The target is elongation of very long chain fatty acids protein 4-like, from Cynipoidea.

Target sequence: MGLTETYNYYYHEVADPRVKNWPLMGDPWPTLLIIASYLYFVFQYGPQFMKNRPAYELKTFIQFYNLFQVFANAYIVSEFLAVYPDATALRCVTSDPSWNPDAVRALKACYCVTLLKIVDLIETGLFVLRKKKNQISFLHVYHHISTLHFSLALTRYYGGGMAVLYPALNCAVHVTMYSYYFLSSIEGIKEVVHPIKRYITMIQMVQFIFMMLHTLVSLKPSCNFPKLPPCLLFGNLLFNFYLFYNFYKKAYSDPKKTKKGLRDSI

Starting nanobody, numbered sequentially along the chain: QVQLVESGGGLVQAGGSLRLSCAASGSTFSLLNVGWYRQAPGKQRELVAAISGLGNTGYADSVKGRFTLSRDNAKNTVYLQMNSLKPEDTAVYYCNVLDRDDYWGQGTQVTVSS

Co-folded model of the target and the binder:
């Protein structure tokens, strides 16, 4: 089989026909352009543009952005819980390929996750504009790009079933995380919530452990889920956990560094 | 236009099992999403189970836990294993490309006696 035939088979023919005409789902080029533009802005154009400029404050926009993230992530969690109310996604269940309303609802929630992971890229741009270069770590960039890629693959190939646990848990953690960021921007409340900053990072690490354990359910011989995707996801989750663990040790084992913001972990 | 042919129906006592087969010829079978439908006398045809080209499955609530879909792409065949059959499962069973409204086969009769 030639390269063109292999590409056409895996990208077009085996992909979910229900999402074929949805924005970003039919062709790889718009998403590749978004990622390329993100990397170019973050590492080349943005820093050069800001070289001789004072940092932008953007406080009101960031508060709105954090609040939007809280509601968007909570909406997605509520949609997944509506389709899988009894923790059904913890068991070996594949995605329903039909046009049944619940199947389509879960698929649309997966699509919303992909769109929201693109919106997540704005955060790195805010770090550039605020001259927060220390917040733009390899962990931060890798996590955003890899999460976008896996969310895209989820929507195109496995939108529903046990695989929704990954975005559902991620969105739930993001509700907690962005709620913390929003509350910490409010005078008087900042001091009350500051002690939970460490636990926001711990919840993120626990998330990766729980997700890795979930991939083991899909790898069981008794589970009919295809085995290559969970293997790839496990490897990526392990690498993300390694990066977060190193961040956690560095941020919270040095007393001078304990006050550093949690935004490095996004 | 791909034609799918049903087989494996029959008469069985309540609590029994049957395995239905949905066979096709053609090079594109491995890409097909296949649905199993049933139609009892005087009722509308309803989707009971679906399987994607990648092996993802979905089941109607009335059959969940009792029916199992599988596919063998080398044989261009989808199997519906029906366990713990009930008299309510009595119907003509059809397979088709998922959500296609035409090209229905003759179906296969499943009768579950009490």

Every structure here, and every verdict on whether a mutation helps or hurts binding, comes from computation rather than measurement.

## Design 1

Q: How does the starting nanobody respond to A50F and L54Y, both in CDR2?

A: The pair is computed to be strongly unfavorable. Originally, the binder's Ala50 rests against target Pro97, and its Leu54 lies among target Val14, Tyr157 and Tyr158. The mutant cannot be placed reliably, so its contacts are unknown. The added aromatic rings may crowd the interface, though neither can be blamed alone.

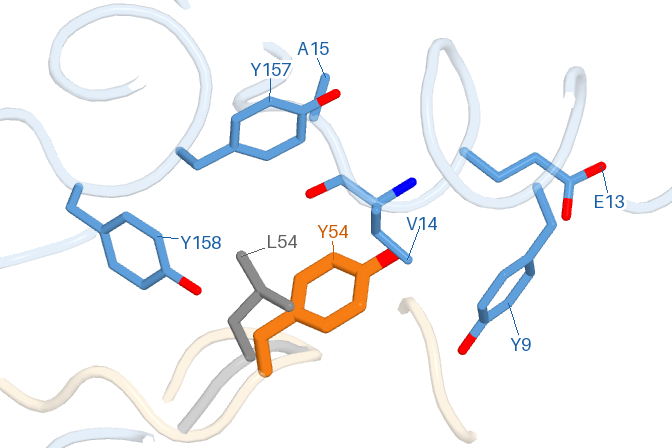
L54Y overlaid on the earlier pose near target Val14, Tyr157 and Tyr158, with the old side chain gray, the new one orange and target residues blue. Throughout, dashed lines are the polar contacts of just the one model drawn; the text follows the consensus of the predictions, so the two can differ.

## Design 2

Q: What happens when the starting design takes L54F and G58Q in CDR2?

A: It becomes far less likely to bind, by the model. Phenylalanine keeps binder position 54 hydrophobic, while glutamine adds a long side chain where Gly58 only grazed target Asp96 and Pro97. No dependable pose emerges to show which change matters.

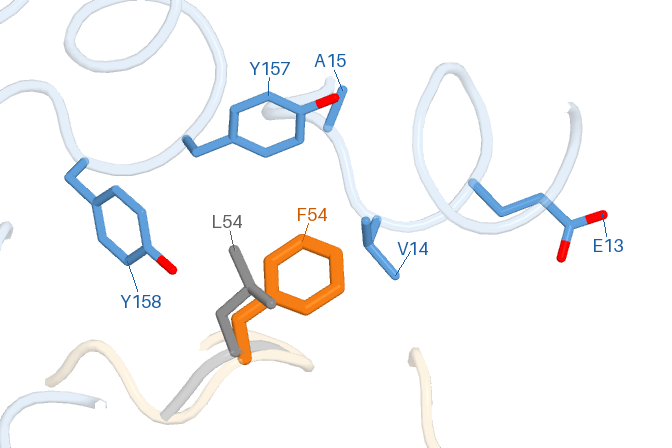
L54F overlaid on the earlier pose, beside target Val14, Tyr157 and Tyr158.

## Design 3

Q: What is the effect of L54I with T57V, two CDR2 mutations that roughly preserve size?

A: They are predicted to destabilize the complex severely, leaving its geometry uncertain. The binder's Thr57 hydrogen-bonds to target Thr94 and pairs backbone to backbone with target Ser95. Valine lacks threonine's hydroxyl, and isoleucine branches closer to the backbone than leucine, so either lost polarity or altered shape could be responsible.

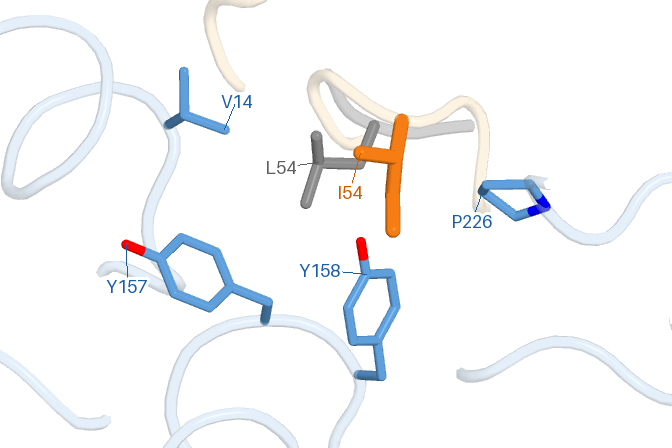
L54I with target Val14, Tyr157, Tyr158 and Pro226.

## Design 4

Q: How do A50Y and N56L in CDR2 compare with the starting design?

A: The result is far inferior by the score and has no trustworthy pose. The binder's Asn56 had hydrogen-bonded to target Ser95 and the backbone of target Tyr157, which a leucine side chain cannot do. Tyrosine also brings much more bulk than alanine to the spot facing target Pro97. Both are plausible costs.

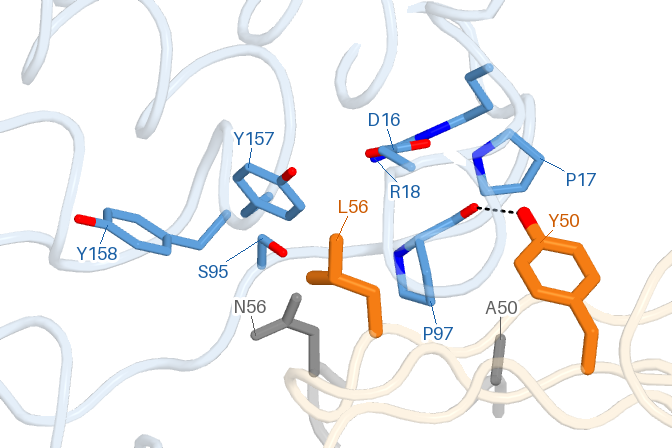
N56L and A50Y among target Pro17, Ser95, Pro97, Tyr157 and Tyr158.

## Design 5

Q: What follows from I51L and N56D, also in CDR2?

A: The model finds binding much less likely and settles on no clear arrangement. The binder's Ile51 only brushed target Pro97. Aspartate keeps the shape of binder Asn56 but is negatively charged and lacks its hydrogen-bond donor, which might suit the backbone of target Tyr157 poorly.

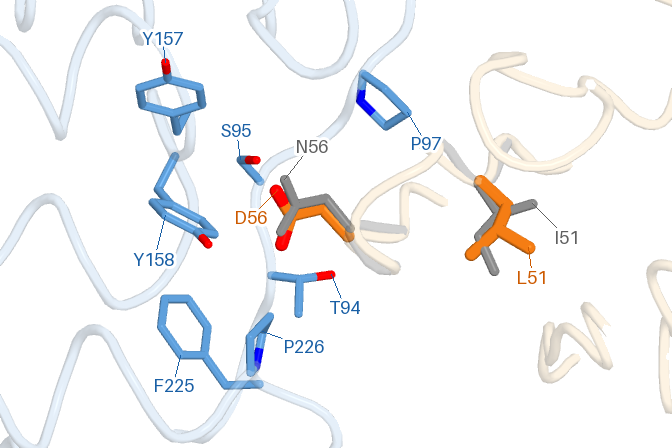
N56D and I51L overlaid on the earlier pose, near target Ser95, Pro97 and Tyr157.

## Design 6

Q: What about L31T and V34M in CDR1, with D102E in CDR3?

A: This combination is computed to be unfavorable, and its pose is unreliable. The binder's Leu31 made only glancing contact with target Tyr9, and its Val34 and Asp102 had no consistent partners, so the contacts do not explain the decline.

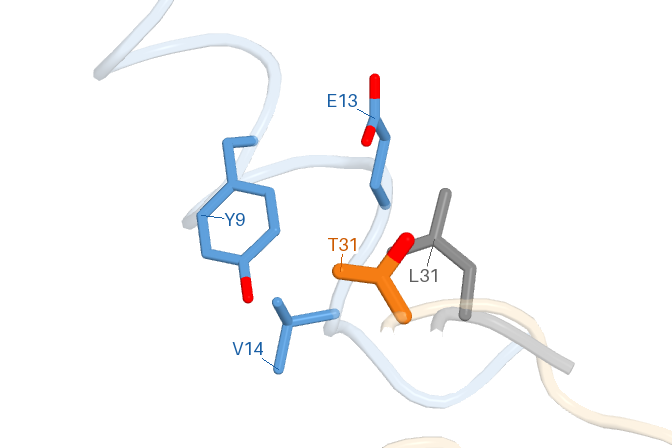
L31T beside target Tyr9, Glu13 and Val14.

## Design 7

Q: How does the starting design fare with G58D in CDR2 and L98R in CDR3?

A: A large destabilization is predicted, with no credible pose. The binder's Leu98 had leaned on target Pro97, and its Gly58 sat at the edge of target Asp96 and Pro97. Charges may be unwelcome beside the nonpolar proline ring, and the new aspartate could repel target Asp96. The starting sequence remains the working design.

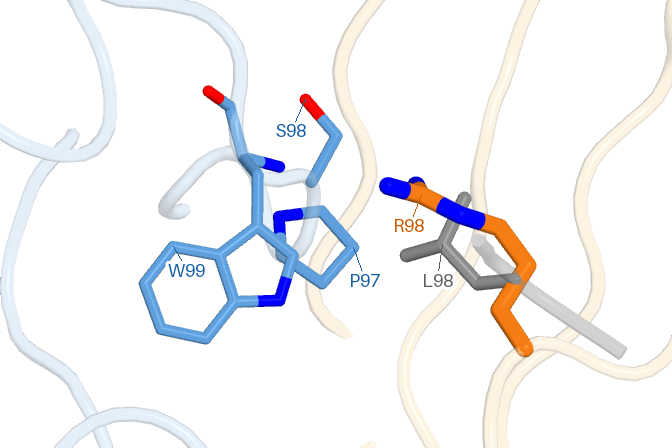
L98R overlaid on the earlier pose, beside target Pro97, Ser98 and Trp99.

## Design 8

Q: What comes of L32S in CDR1, N56Q in CDR2 and D99G in CDR3?

A: This design is superior by the score, and it becomes the working design. The binder's Ser32 meets target Glu13, whereas Leu32 had no regular partner. Binder Gln56 keeps the hydrogen bond to target Ser95 but not the one to target Tyr157. Binder Gly99 gives up the aspartate's bond to target Trp99, and binder Thr57 loses a bond to target Thr94.

Meanwhile, the backbone of binder Leu31 bonds to target Tyr9, and binder Asn33 bonds to the backbone of target Glu13 and Val14. Closer engagement of CDR1 may outweigh the losses, although no single mutation can take the credit.

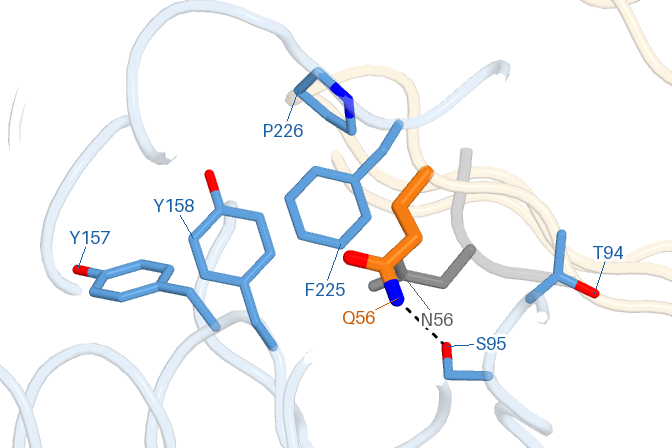
N56Q near target Thr94, Ser95, Tyr157 and Tyr158.

## Design 9

Q: How does this working design respond to F29M, L54F and L98F, one in each CDR?

A: The trio is computed to be highly unfavorable. Binder residue 29 leaves target Met1 and Tyr9 for Glu13. Binder Phe54 keeps the leucine's partners, while binder Phe98 retains target Pro17 but loses target Trp99. Binder Gly99 gains a backbone bond to target Lys20, yet binder Asn33 loses its bond to target Val14. The shifts in CDR1 and CDR3 look the likelier cause.

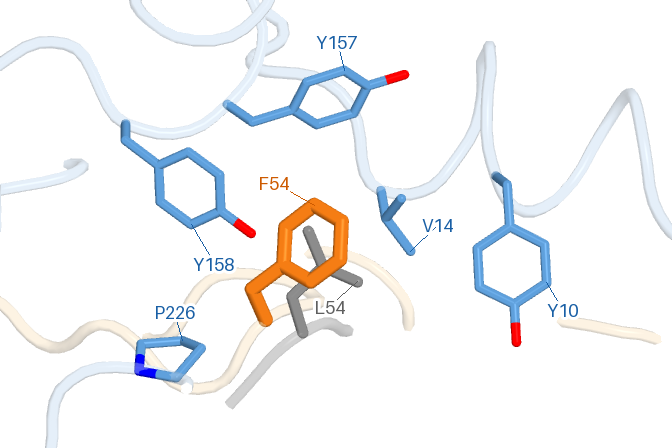
L54F with target Val14, Tyr157, Tyr158 and Pro226.

## Design 10

Q: What do S30M and N33R in CDR1 do alongside G58E in CDR2?

A: By the model, they make binding far less likely, and the pose becomes uncertain. The binder's Ser30 had rested on target Tyr9, and its Asn33 had hydrogen-bonded to the backbone of target Glu13, Val14 and Ala15. Arginine may be too long to reproduce that close fit. Glutamate also puts bulk and charge near target Pro97.

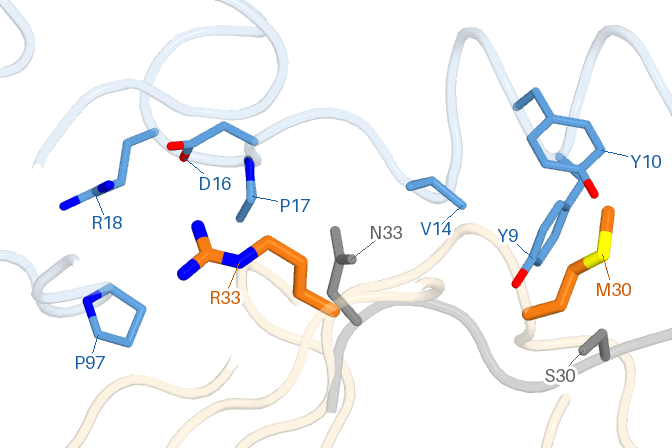
N33R and S30M overlaid on the earlier pose, near target Tyr9, Val14 and Pro17.

## Design 11

Q: What is the outcome of S30V in CDR1 with A50V and Q56S in CDR2?

A: The design is inferior by the score. Binder Val50 still meets target Pro97, but binder Val30 drops away from target Tyr9, and binder Ser56 loses the glutamine's hydrogen bond to target Ser95. Serine is polar too, but may be too short to reach.

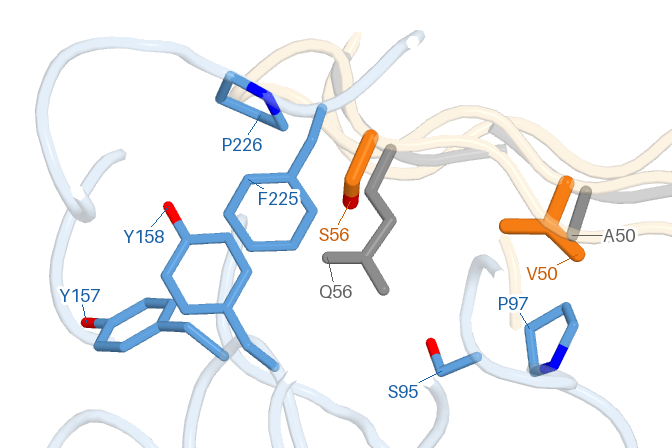
Q56S and A50V near target Ser95, Pro97 and Tyr158.

## Design 12

Q: How does the working design take F29M in CDR1 with G53R and Q56W in CDR2?

A: These are predicted to destabilize the complex greatly, and no reliable placement is found. The binder's Gly53 had skimmed target Tyr9 and Val14, where arginine may lack room. Tryptophan replaces the flexible amide bonded to target Ser95 with a rigid ring system, and methionine removes the ring that faced target Met1 and Tyr9.

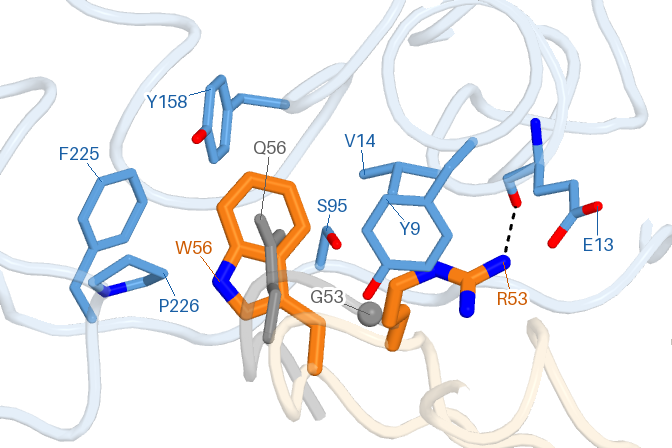
Q56W and G53R among target Tyr9, Val14, Ser95 and Tyr158.

## Design 13

Q: What results from A50I and Q56N in CDR2 with L98W in CDR3?

A: The set is computed to be unfavorable. Binder Ile50 stays on target Pro97, but binder Asn56 touches target Tyr158 instead of bonding to Ser95. Binder Trp98 keeps target Pro17 and exchanges target Trp99 for Arg18, while the framework's Leu47 loses target Ser98. A new salt bridge between binder Arg100 and target Glu13 apparently does not compensate.

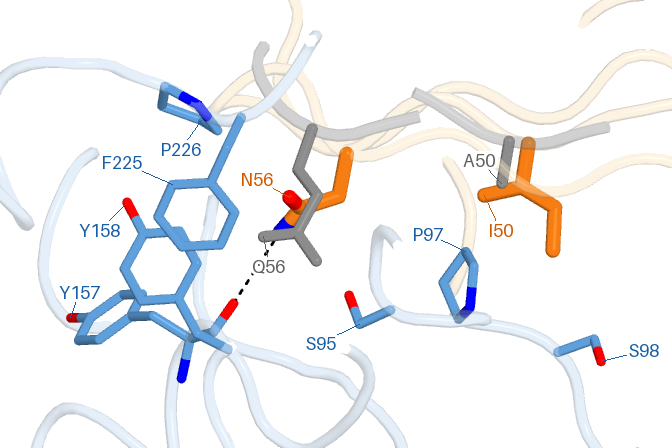
Q56N and A50I near target Ser95, Pro97, Ser98 and Tyr158.

## Design 14

Q: What happens with F29L in CDR1 and G53A in CDR2?

A: The pair is predicted to stabilize the complex, and both mutations enter the working design. Binder Ala53 sits against target Val14, which glycine only grazed. Binder Leu29 merely brushes target Met1, whereas phenylalanine lay against Met1 and Tyr9. The added methyl group beside a hydrophobic valine is a plausible source of the gain, but it is not tested alone.

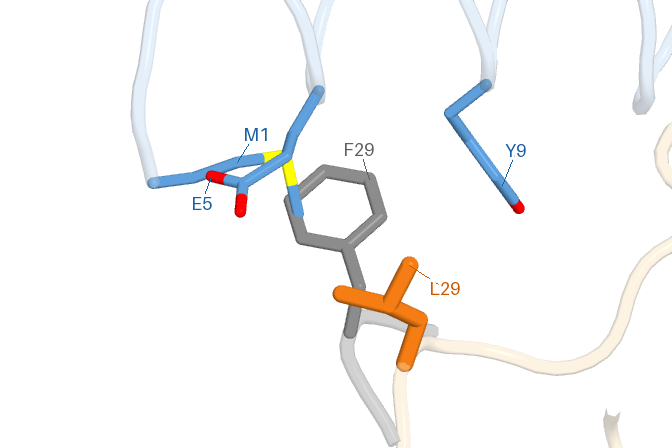
F29L beside target Met1, Glu5 and Tyr9.

## Design 15

Q: How do S32I in CDR1 and Q56N in CDR2 affect this working design?

A: The mutant is much less likely to bind, by the model. Binder Ile32 has only faint contact with target Glu13, where serine fitted closely. Binder Asn56 keeps the hydrogen bond to target Ser95 but loses the glutamine's packing there. A bulky hydrophobic side chain may suit the charged glutamate poorly, and the shorter amide may add to the cost.

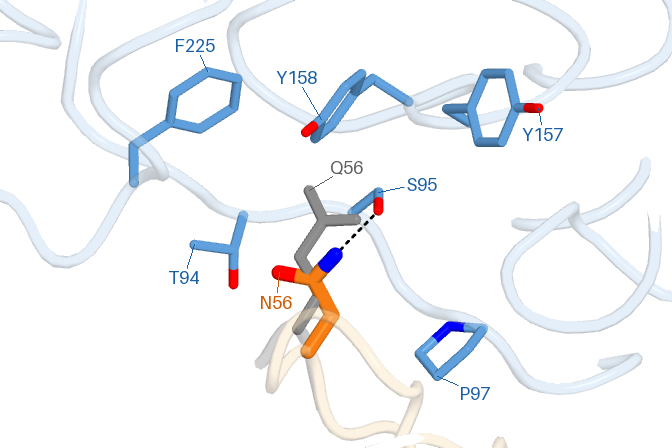
Q56N near target Thr94, Ser95 and Pro97.

## Design 16

Q: What is the effect of S52G with L54F in CDR2?

A: The combination is computed to be favorable and is carried forward. Binder Gly52 stays in light contact with target Pro97, as serine did. Binder Phe54 meets the same target residues as leucine: Val14, Tyr157, Tyr158 and Pro226. Binder Ser32 gains a bond to the backbone of target Glu13, and binder Gln56 gains contact with target Pro97 while losing its bond to Ser95. Binder Leu31 loses its backbone bond to target Tyr9.

The ring may fill its hydrophobic site more fully, perhaps helped by glycine's flexibility. Since L54F also appears in the unfavorable designs 2 and 9, its value probably depends on the accompanying residues.

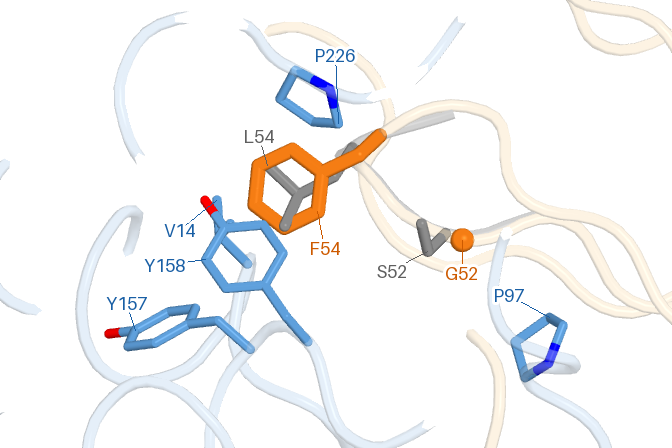
L54F and S52G with target Val14, Pro97, Tyr157, Tyr158 and Pro226.

## What the predictions favor

Design 16 is the best overall, far superior to the start by the score and with a confidently predicted interface. It carries F29L, L32S, S52G, G53A, L54F, N56Q and D99G.

Final sequence: QVQLVESGGGLVQAGGSLRLSCAASGSTLSLSNVGWYRQAPGKQRELVAAIGAFGQTGYADSVKGRFTLSRDNAKNTVYLQMNSLKPEDTAVYYCNVLGRDDYWGQGTQVTVSS

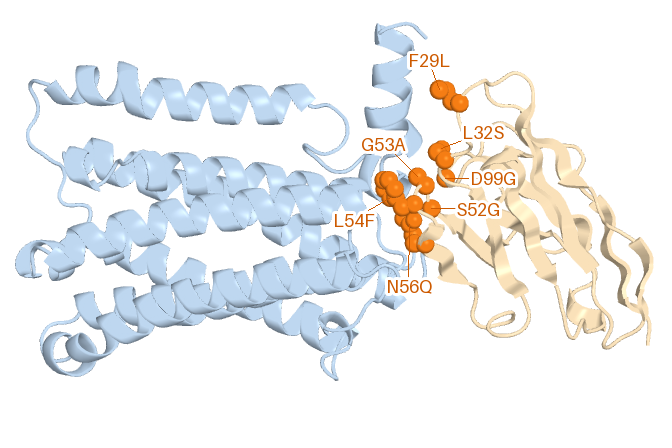
The final complex, with the target pale blue, the binder pale orange and side chains that differ from the start as orange spheres.

In CDR1, the predictions favor small polar side chains: binder Ser32 and Asn33 hydrogen-bond to the target backbone from Glu13 to Ala15. Binder Leu29 lies against target Met1 and Tyr9, and the backbone of binder Ser30 bonds to that tyrosine.

In CDR2, they favor small residues at 52 and 53 beside a hydrophobic one at 54, with Ala53 on target Val14 and Phe54 among target Val14, Tyr157, Tyr158 and Pro226. Around the target's loop from Ser95 to Asn100, they favor binder Gln56, a compact Ala50 and aliphatic Leu47 and Leu98, supported by a backbone bond from binder Tyr59 to target Asn100.

The changes to avoid, judging only from mutations tested in combination, are larger residues at binder positions 32 and 50, arginine at 33 or 53, long or charged side chains at 58, aromatic or charged ones at 98, and replacement of Gln56.